# A minibinder interface on bacterial RlpA

The target is RlpA, a probable endolytic peptidoglycan transglycosylase from bacteria; the sequence used may represent one domain.

Target sequence: MLQRPSDIAAPIETPAQPTTKNTPATPAKLPQTGQASWYGAQHQGKQTASGTIYDQAGLTAAHPSLPFGSRVKVTNLANGKSVEVEITDRGPFAENRIIDLSQAAAKALDMIDSGTATVRLELPSGQ

The site consists mostly of loops and strands, which present aromatic rings, charged side chains and exposed backbone to a 67-residue minibinder with three helices.

Starting binder: QKALEKFLKFVEEEYNLGEDPLEYYKQTYKYLINNIGLYIPGYTKEDYEEMEELAIELKEYIEELEQ

This is the structural model for those sequences.
């Protein structure tokens, strides 16, 4: 009955780490290159993971790890066009995709007709 | 089950979520729900199925953590 090494369940085996609130401790490393897509019209008016309301006319994006409010320069590598977006949502969480753009951002990159594009993400300041 | 395990491994390998990752999981869940069944060019039926599977499993996981 009573050969329990501990009466308390082992809590965790993770190493000690600095404490952060409501954000990943280590954001994604920029620059990144990968596939971008964009939100279709049915997303208009839905709440994002950050709590904002998605507006297809705004310059915004979803990213799996960058802090909400981060600004990112997105360059469409097929045509060299760029746009700066604010990160307001989480995802995508798919192997081949690194960012989902607002409709306005995708239009600025001239990628509406193609549906997807290979993009580079980088910090906007200090260019 | 498989979708949740992949997600948790990705988060552990890429990020340190501190002492309370629950808010990150809730943010992820909101993203998933907002995108299931809505048009995103380039997403396949299989992509949406994986998103739905993760949403179901992650919701259950969040509920366990809140209990």
């Amino acid at each position: 009955m009573l050969q329990r090494p501990s009466d308390i369940a082992a809590p965790i085996e993770t190493p000690a780490q600095p404490t952060t609130k409501n954000t990943p401790a280590t954001p994604a490393k920029l620059p990144q290159t990968g596939q971008a897509s964009w939100y279709g019209a049915q997303h208009q008016g839905k709440q994002t993971a950050s709590g904002t309301i998605y507006d297809q006319a705004g310059l915004t994006a979803a990213h799996p790890s960058l802090p909400f409010g981060s600004r990112v320069k997105v360059t469409n590598l097929a045509n060299g066009k760029s746009v700066e977006v604010e990160i307001t949502d989480r995802g995508p969480f798919a192997e081949n995709r690194i960012i989902d753009l607002s409709q306005a951002a995708a239009k600025a990159l001239d990628m509406i007709d193609s549906g997807t594009a290979t993009v580079r993400l980088e910090l906007p300041s200090g260019q | 089950q498989k979708a949740l395990e992949k997600f948790l491994k990705f988060v552990e390998e890429e990020y340190n979520l501190g002492e309370d990752p629950l808010e990150y999981y809730k943010q992820t869940y909101k993203y998933l729900i907002n995108n299931i069944g809505l048009y995103i060019p380039g997403y396949t039926k299989e992509d949406y199925e994986e998103m739905e599977e993760l949403a179901i499993e992650l919701k259950e996981y969040i509920e366990e953590l809140e209990q």

Binder helices 1 and 2 lie over target P64, R90 and F93, while the loop after helix 2 reaches target S37 through H43 and R97. Every structure here is predicted, and every binding outcome is inferred from those structures without measurement. Each mutant carries two swaps in the binder and is compared with the incumbent, the best design so far.

## Helix 2 and the surrounding contacts

Provided Q27M and G37N are present, the binder's hold is predicted to loosen. In the incumbent, Q27 of helix 2 rests against target F68 and R90, while loop residue G37 makes no lasting contact. The mutant cannot be placed reliably on the target, so the cause is unresolved.

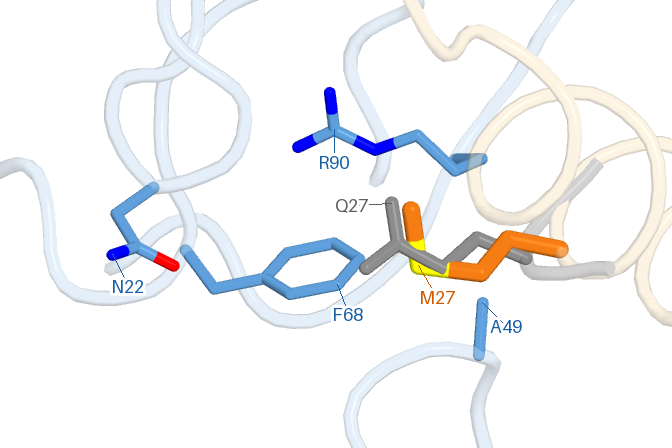
Q27M is shown near target A49, F68 and R90, with the old side chain gray, the new one orange and target residues blue. Throughout, dashed lines are the polar contacts of just the one model drawn; the text counts only contacts that most of the models share.

Following F10W and G42Q, the modelled complex shows impaired binding and no dependable arrangement. Binder F10, in helix 1, normally touches target F93, and the G42 backbone hydrogen-bonds to target R97. Both swaps add bulk, and replacing glycine may also restrict the loop's shape.

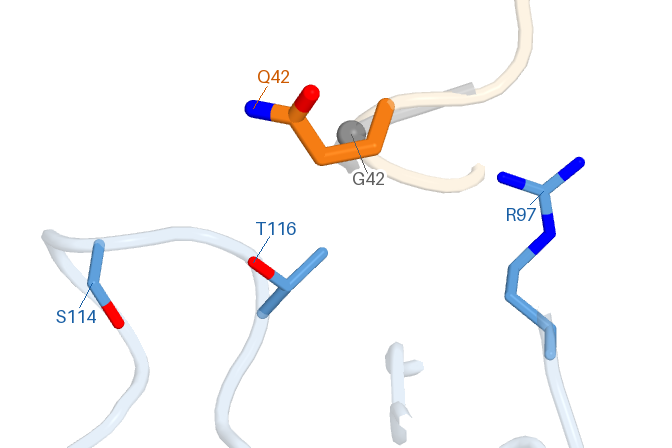
G42Q is shown with target R97, S114 and T116.

With L17I and Y31Q tried, binding drops, per model, and the docking becomes uncertain. Binder L17 only grazes target T20 and P24, whereas Y31 in helix 2 lies against target R90 through F93 and hydrogen-bonds to target D100. Losing that ring is the likelier cause, since glutamine offers much less flat surface.

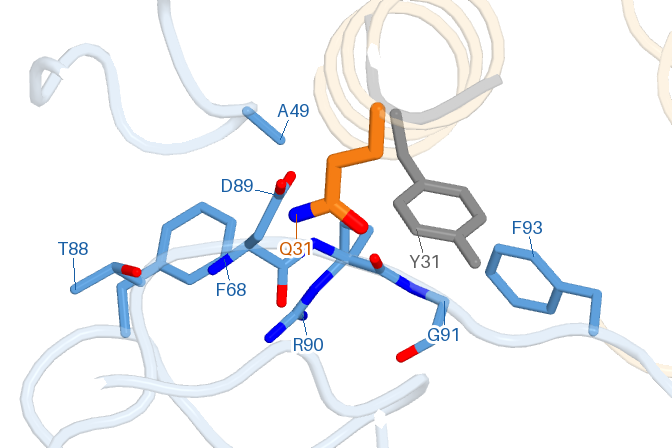
Y31Q is overlaid on the earlier pose beside target R90, G91 and F93.

Provided Y31L and P41W are present, the hold is expected to weaken. No reliable placement emerges. Leucine cannot supply tyrosine's hydrogen bond, and tryptophan replaces a compact loop proline that fits against target W38 and G115 and bonds through its backbone to target S37. Either swap could be responsible.

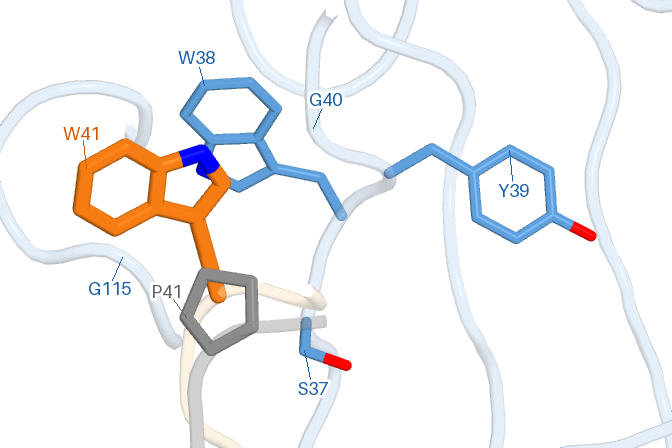
P41W is shown with target S37, W38, Y39 and G115.

## Helix 1 and the connecting loops

Following F7M and E19D, predicted binding is about unchanged, and the incumbent stays. Binder M7 in helix 1 meets target F93 as phenylalanine does, suggesting that a flexible hydrophobic chain can serve there. Neither acidic residue at loop position 19 engages the target steadily.

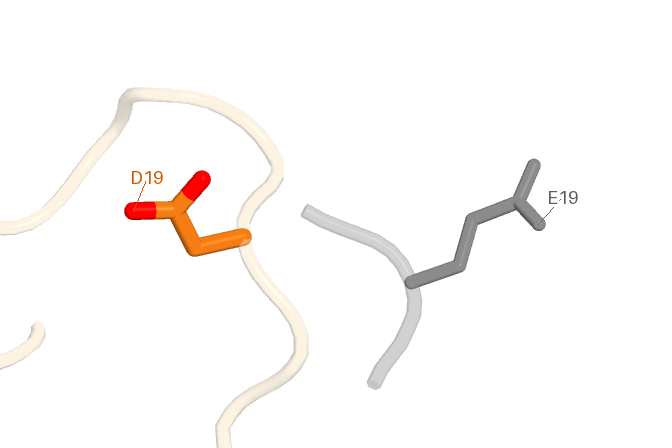
E19D is shown with the old binder overlaid on the new pose and no target residue close enough to draw.

When N16P and L17P are tried, binding falls, per model. The original loop residues only brush target T20, P24 and A25, yet the mutant has no settled position. Consecutive prolines may force the loop into an unsuitable shape.

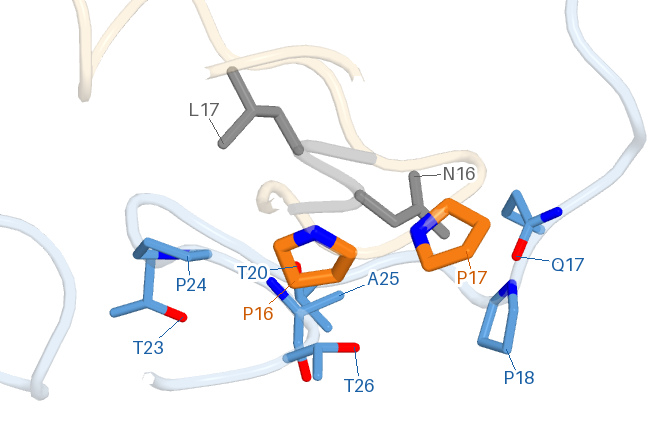
N16P and L17P are overlaid on the earlier pose near target T20, P24 and A25.

With N16S and Y43F present, the predicted hold loosens, and the binder's placement is unclear. Binder N16 is peripheral, but loop residue Y43 leans on target R97 and hydrogen-bonds to target D100. Phenylalanine lacks the hydroxyl for that bond, a plausible cause that this pair does not isolate.

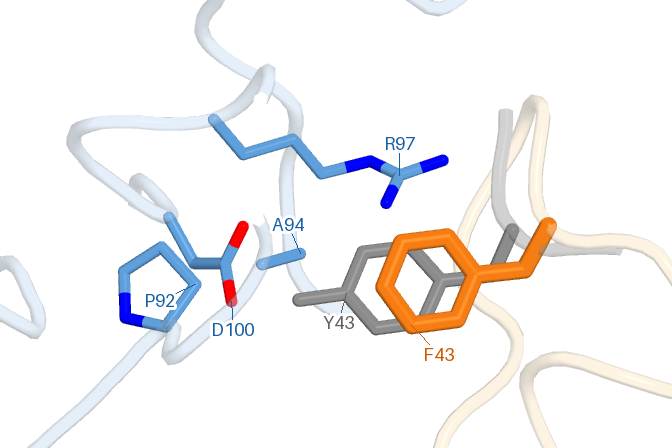
Y43F is overlaid on the earlier pose beside target R97 and D100.

Following Y15V and E19Y, the computed complex shows impaired binding. Binder Y15 normally reaches from its loop to target P24 and S65, and E19 has no steady partner. Branched valine or a bulky tyrosine might disturb this loop, but there is no trustworthy pose to check.

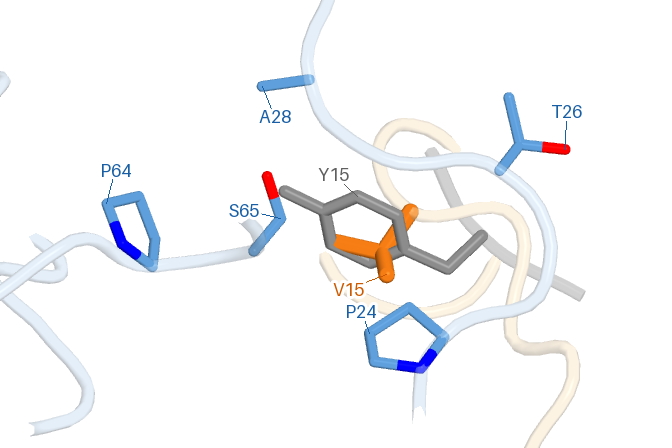
Y15V is overlaid on the earlier pose near target P24, P64 and S65.

## The surface around target R90

With Y15G and Q27E tried, binding rises sharply, per model, and this mutant becomes the incumbent. Binder G15 gives up the contacts with target P24 and S65, while E27 stays against target F68 and R90. A negative charge beside arginine offers a reasonable explanation, although glycine may also help by relaxing the loop.

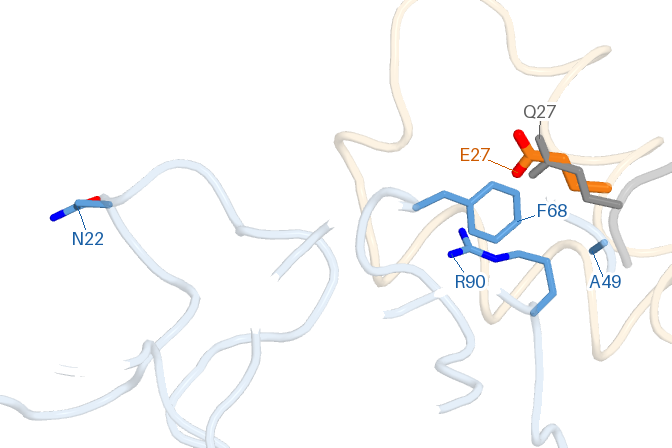
Q27E is shown with target A49, F68 and R90.

Provided E14R and Y31F are present, the hold is predicted to loosen greatly, with no clear docking. In the new incumbent, E14 of helix 1 hydrogen-bonds to target S65, and Y31 contacts target R90, G91 and F93. Its bond to target D100 is already absent, so breaking that bond cannot be assumed to explain the loss. The charge reversal may matter as much as the hydroxyl.

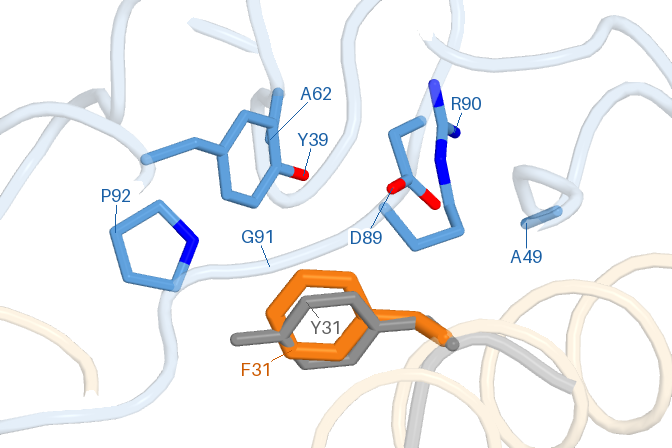
Y31F is overlaid on the earlier pose beside target A62, R90 and G91.

Following F10M and Y24H, modelled binding is severely impaired. Binder M10 keeps target F93 but loses target P64. In helix 2, H24 preserves tyrosine's bond to the target P64 backbone and its contact with target R90, and adds target S65. Farther away, binder I40 leaves target Y39. Smaller side chains may fit less snugly, but these modest changes do not fully explain the large drop.

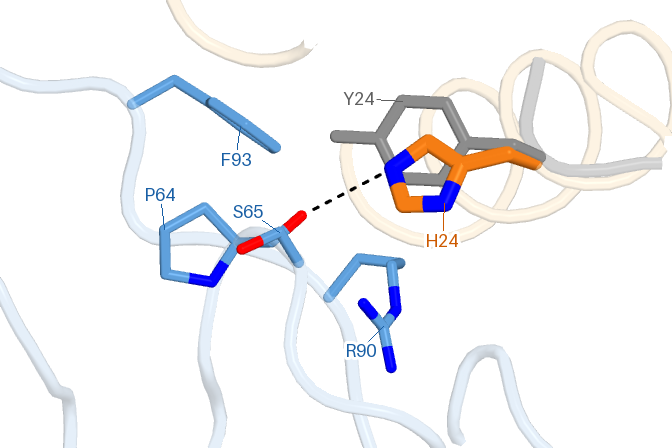
Y24H is shown with target P64, S65, R90 and F93.

When E14I and Y31W are tried, binding drops steeply, per model, leaving no credible pose. Isoleucine cannot make glutamate's hydrogen bond to target S65, and tryptophan may be too large for the space beside target R90 and G91.

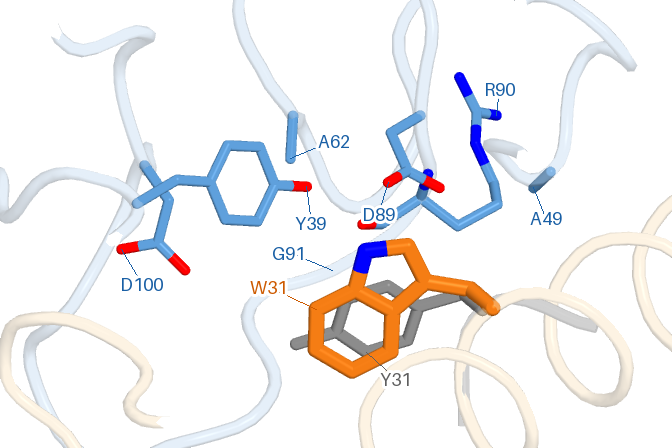
Y31W is overlaid on the earlier pose near target R90, G91 and D100.

With Y24W and G42D present, the hold is expected to be far weaker. Binder W24 still bonds to the target P64 backbone but leaves target R90. In the loop, D42 loses the backbone bond to target R97, and binder P41 parts from target G115. Both regions suffer, so neither swap can be singled out.

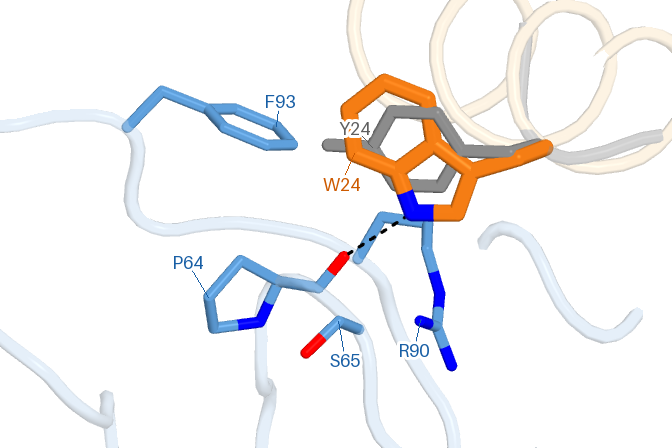
Y24W is shown near target P64, R90 and F93, with the old binder overlaid on the new pose.

## The loop after helix 2 and its flanking helices

Following K30S and P41I, the complex shows weaker predicted binding. In helix 2, the shorter S30 retains target A49 but loses target Q47. Binder I41 trades the backbone bond to target S37 for one to target W38 and additionally touches target G40. Binder Y43 gains target S37, but the new contacts apparently do not offset the losses.

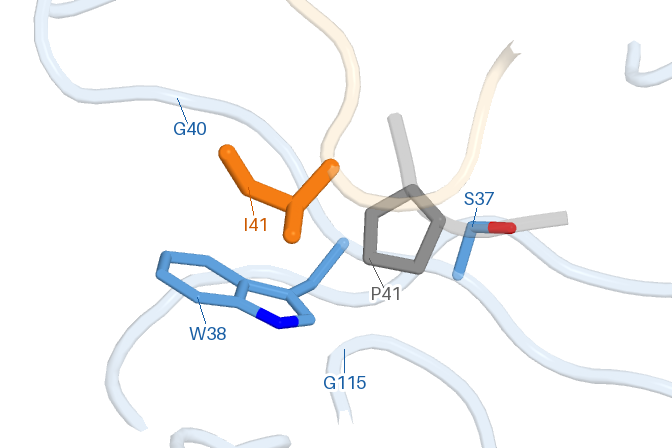
P41I is shown with target S37, W38, G40 and G115.

With E27A and G42L tried, binding falls heavily, per model, and the binder has no reliable placement. Alanine removes the charge and most of the surface facing target F68 and R90. Leucine may hinder the turn that brings the binder backbone to target R97, consistent with the glutamine and aspartate mutants at position 42.

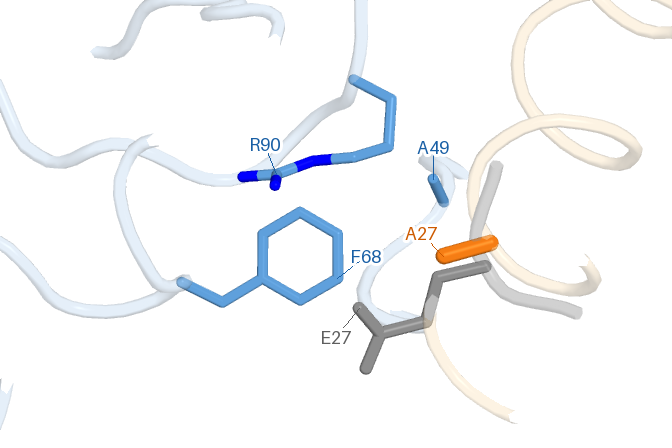
E27A is shown with target A49, F68 and R90.

Provided L38M and I40M are present, the hold is predicted to tighten, and both swaps are carried forward. Binder M38 keeps leucine's contacts with target Q42, H43 and K46, while M40 keeps target Y39 and releases target H43. Elsewhere, binder Y31 regains target P92 and the bond to target D100, and binder Y43 reaches target S37. Flexible, unbranched methionines may let these tyrosines settle more closely.

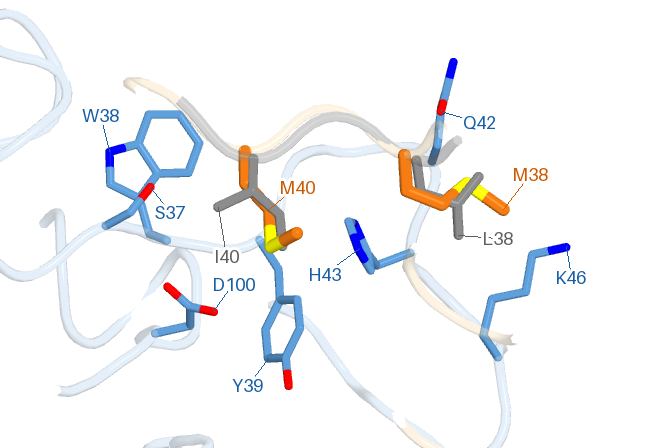
L38M and I40M are shown with target Y39, Q42, H43 and K46.

Following P41W and D47H, computed binding is greatly impaired. Binder W41 keeps proline's contacts and adds a backbone bond to target W38; binder Y39 and M40 gain target H43 and D100, respectively. In helix 3, H47 exchanges a salt bridge with target R97 for contact with target A94 and a bond to the target E95 backbone. The lost charge pair or lost proline rigidity may outweigh all these additions.

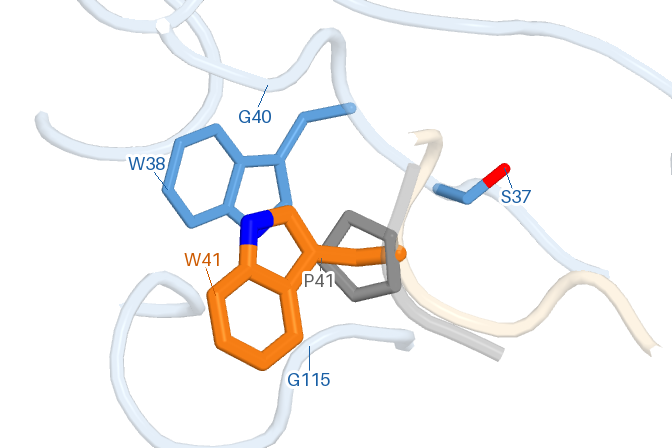
P41W is shown with target S37, W38, G40 and G115.

When T28S and Y29L are tried, binding rises, per model, giving a new incumbent. In helix 2, S28 touches target F93 as threonine does, and position 29 has no steady target contact before or after. Binder L32 now meets target F93 as binder F10 leaves it, and binder Y31 gains target A62. The smaller side chains may act indirectly, by adjusting how the helix sits.

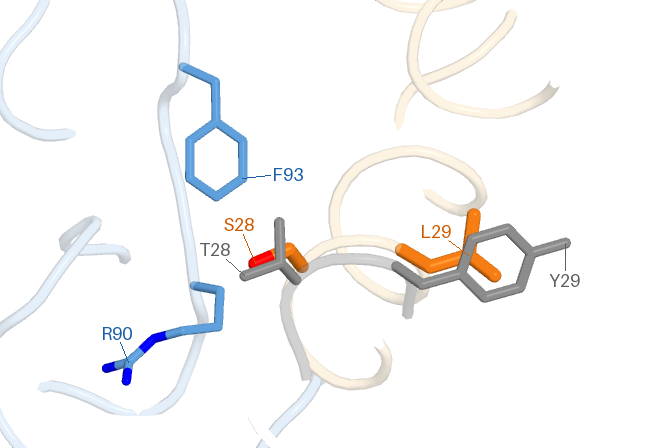
T28S and Y29L are shown with target R90 and F93.

Provided M38L and M40I are present, the hold is predicted to loosen greatly, so the methionines stay. Binder L38 keeps the same partners, but I40 loses target Y39 and only skims target S37, W38 and H43. The binder shifts, and its Y43 no longer presses against target D100. This reversal supports the methionine pair, with the contacts pointing more toward position 40.

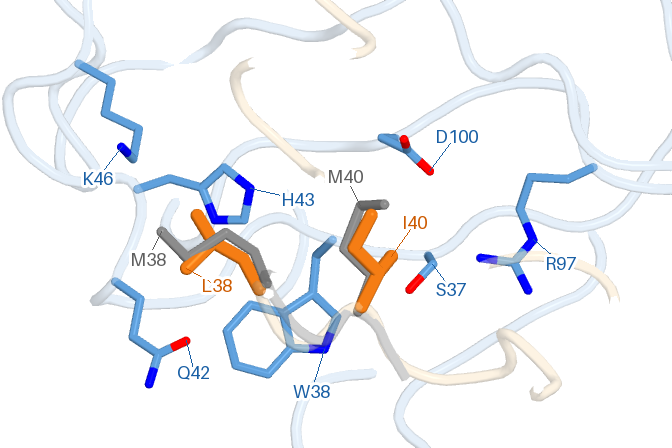
M38L and M40I are shown near target W38, Q42, H43 and K46, with the old binder overlaid on the new pose.

## The whole interface

The best design carries Y15G, Q27E, T28S, Y29L, L38M and I40M. It is predicted to bind far better than the start, with a confidently modelled interface.

Final binder: QKALEKFLKFVEEEGNLGEDPLEYYKESLKYLINNIGMYMPGYTKEDYEEMEELAIELKEYIEELEQ

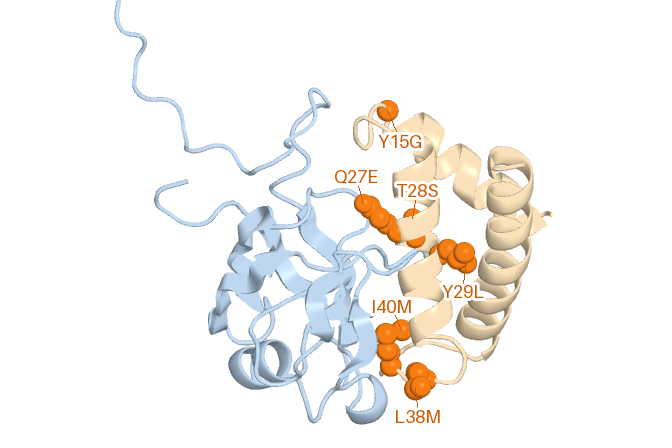
The final complex shows the target in pale blue, the binder in pale orange and the side chains that differ from the start as orange spheres.

Along binder helix 2, the predictions favor tyrosine at 31, covering target R90 through F93 and bonding to target D100, and tyrosine at 24, bridging target P64 and R90. They favor glutamate at 27, which forms a salt bridge with target R90 in the final complex. A small residue at 28, paired with leucine at 29, is also preferred, and binder F7, L32 and L54 give target F93 hydrophobic surroundings.

In the following loop, the predictions favor flexible methionines at 38 and 40, proline at 41 and glycine at 42 for backbone bonds to target S37 and R97, and tyrosine at 43 for another bond to target D100. In helix 1, they favor keeping glutamate at 14, which engages target K29 and S65.

The predictions argue against replacing these tyrosines, giving position 42 a side chain, removing the acid at 27, placing consecutive prolines at 16 and 17, or restoring the branched pair at 38 and 40. Because every swap comes with a partner, each single-position preference remains an inference, and added contacts alone do not ensure better predicted binding.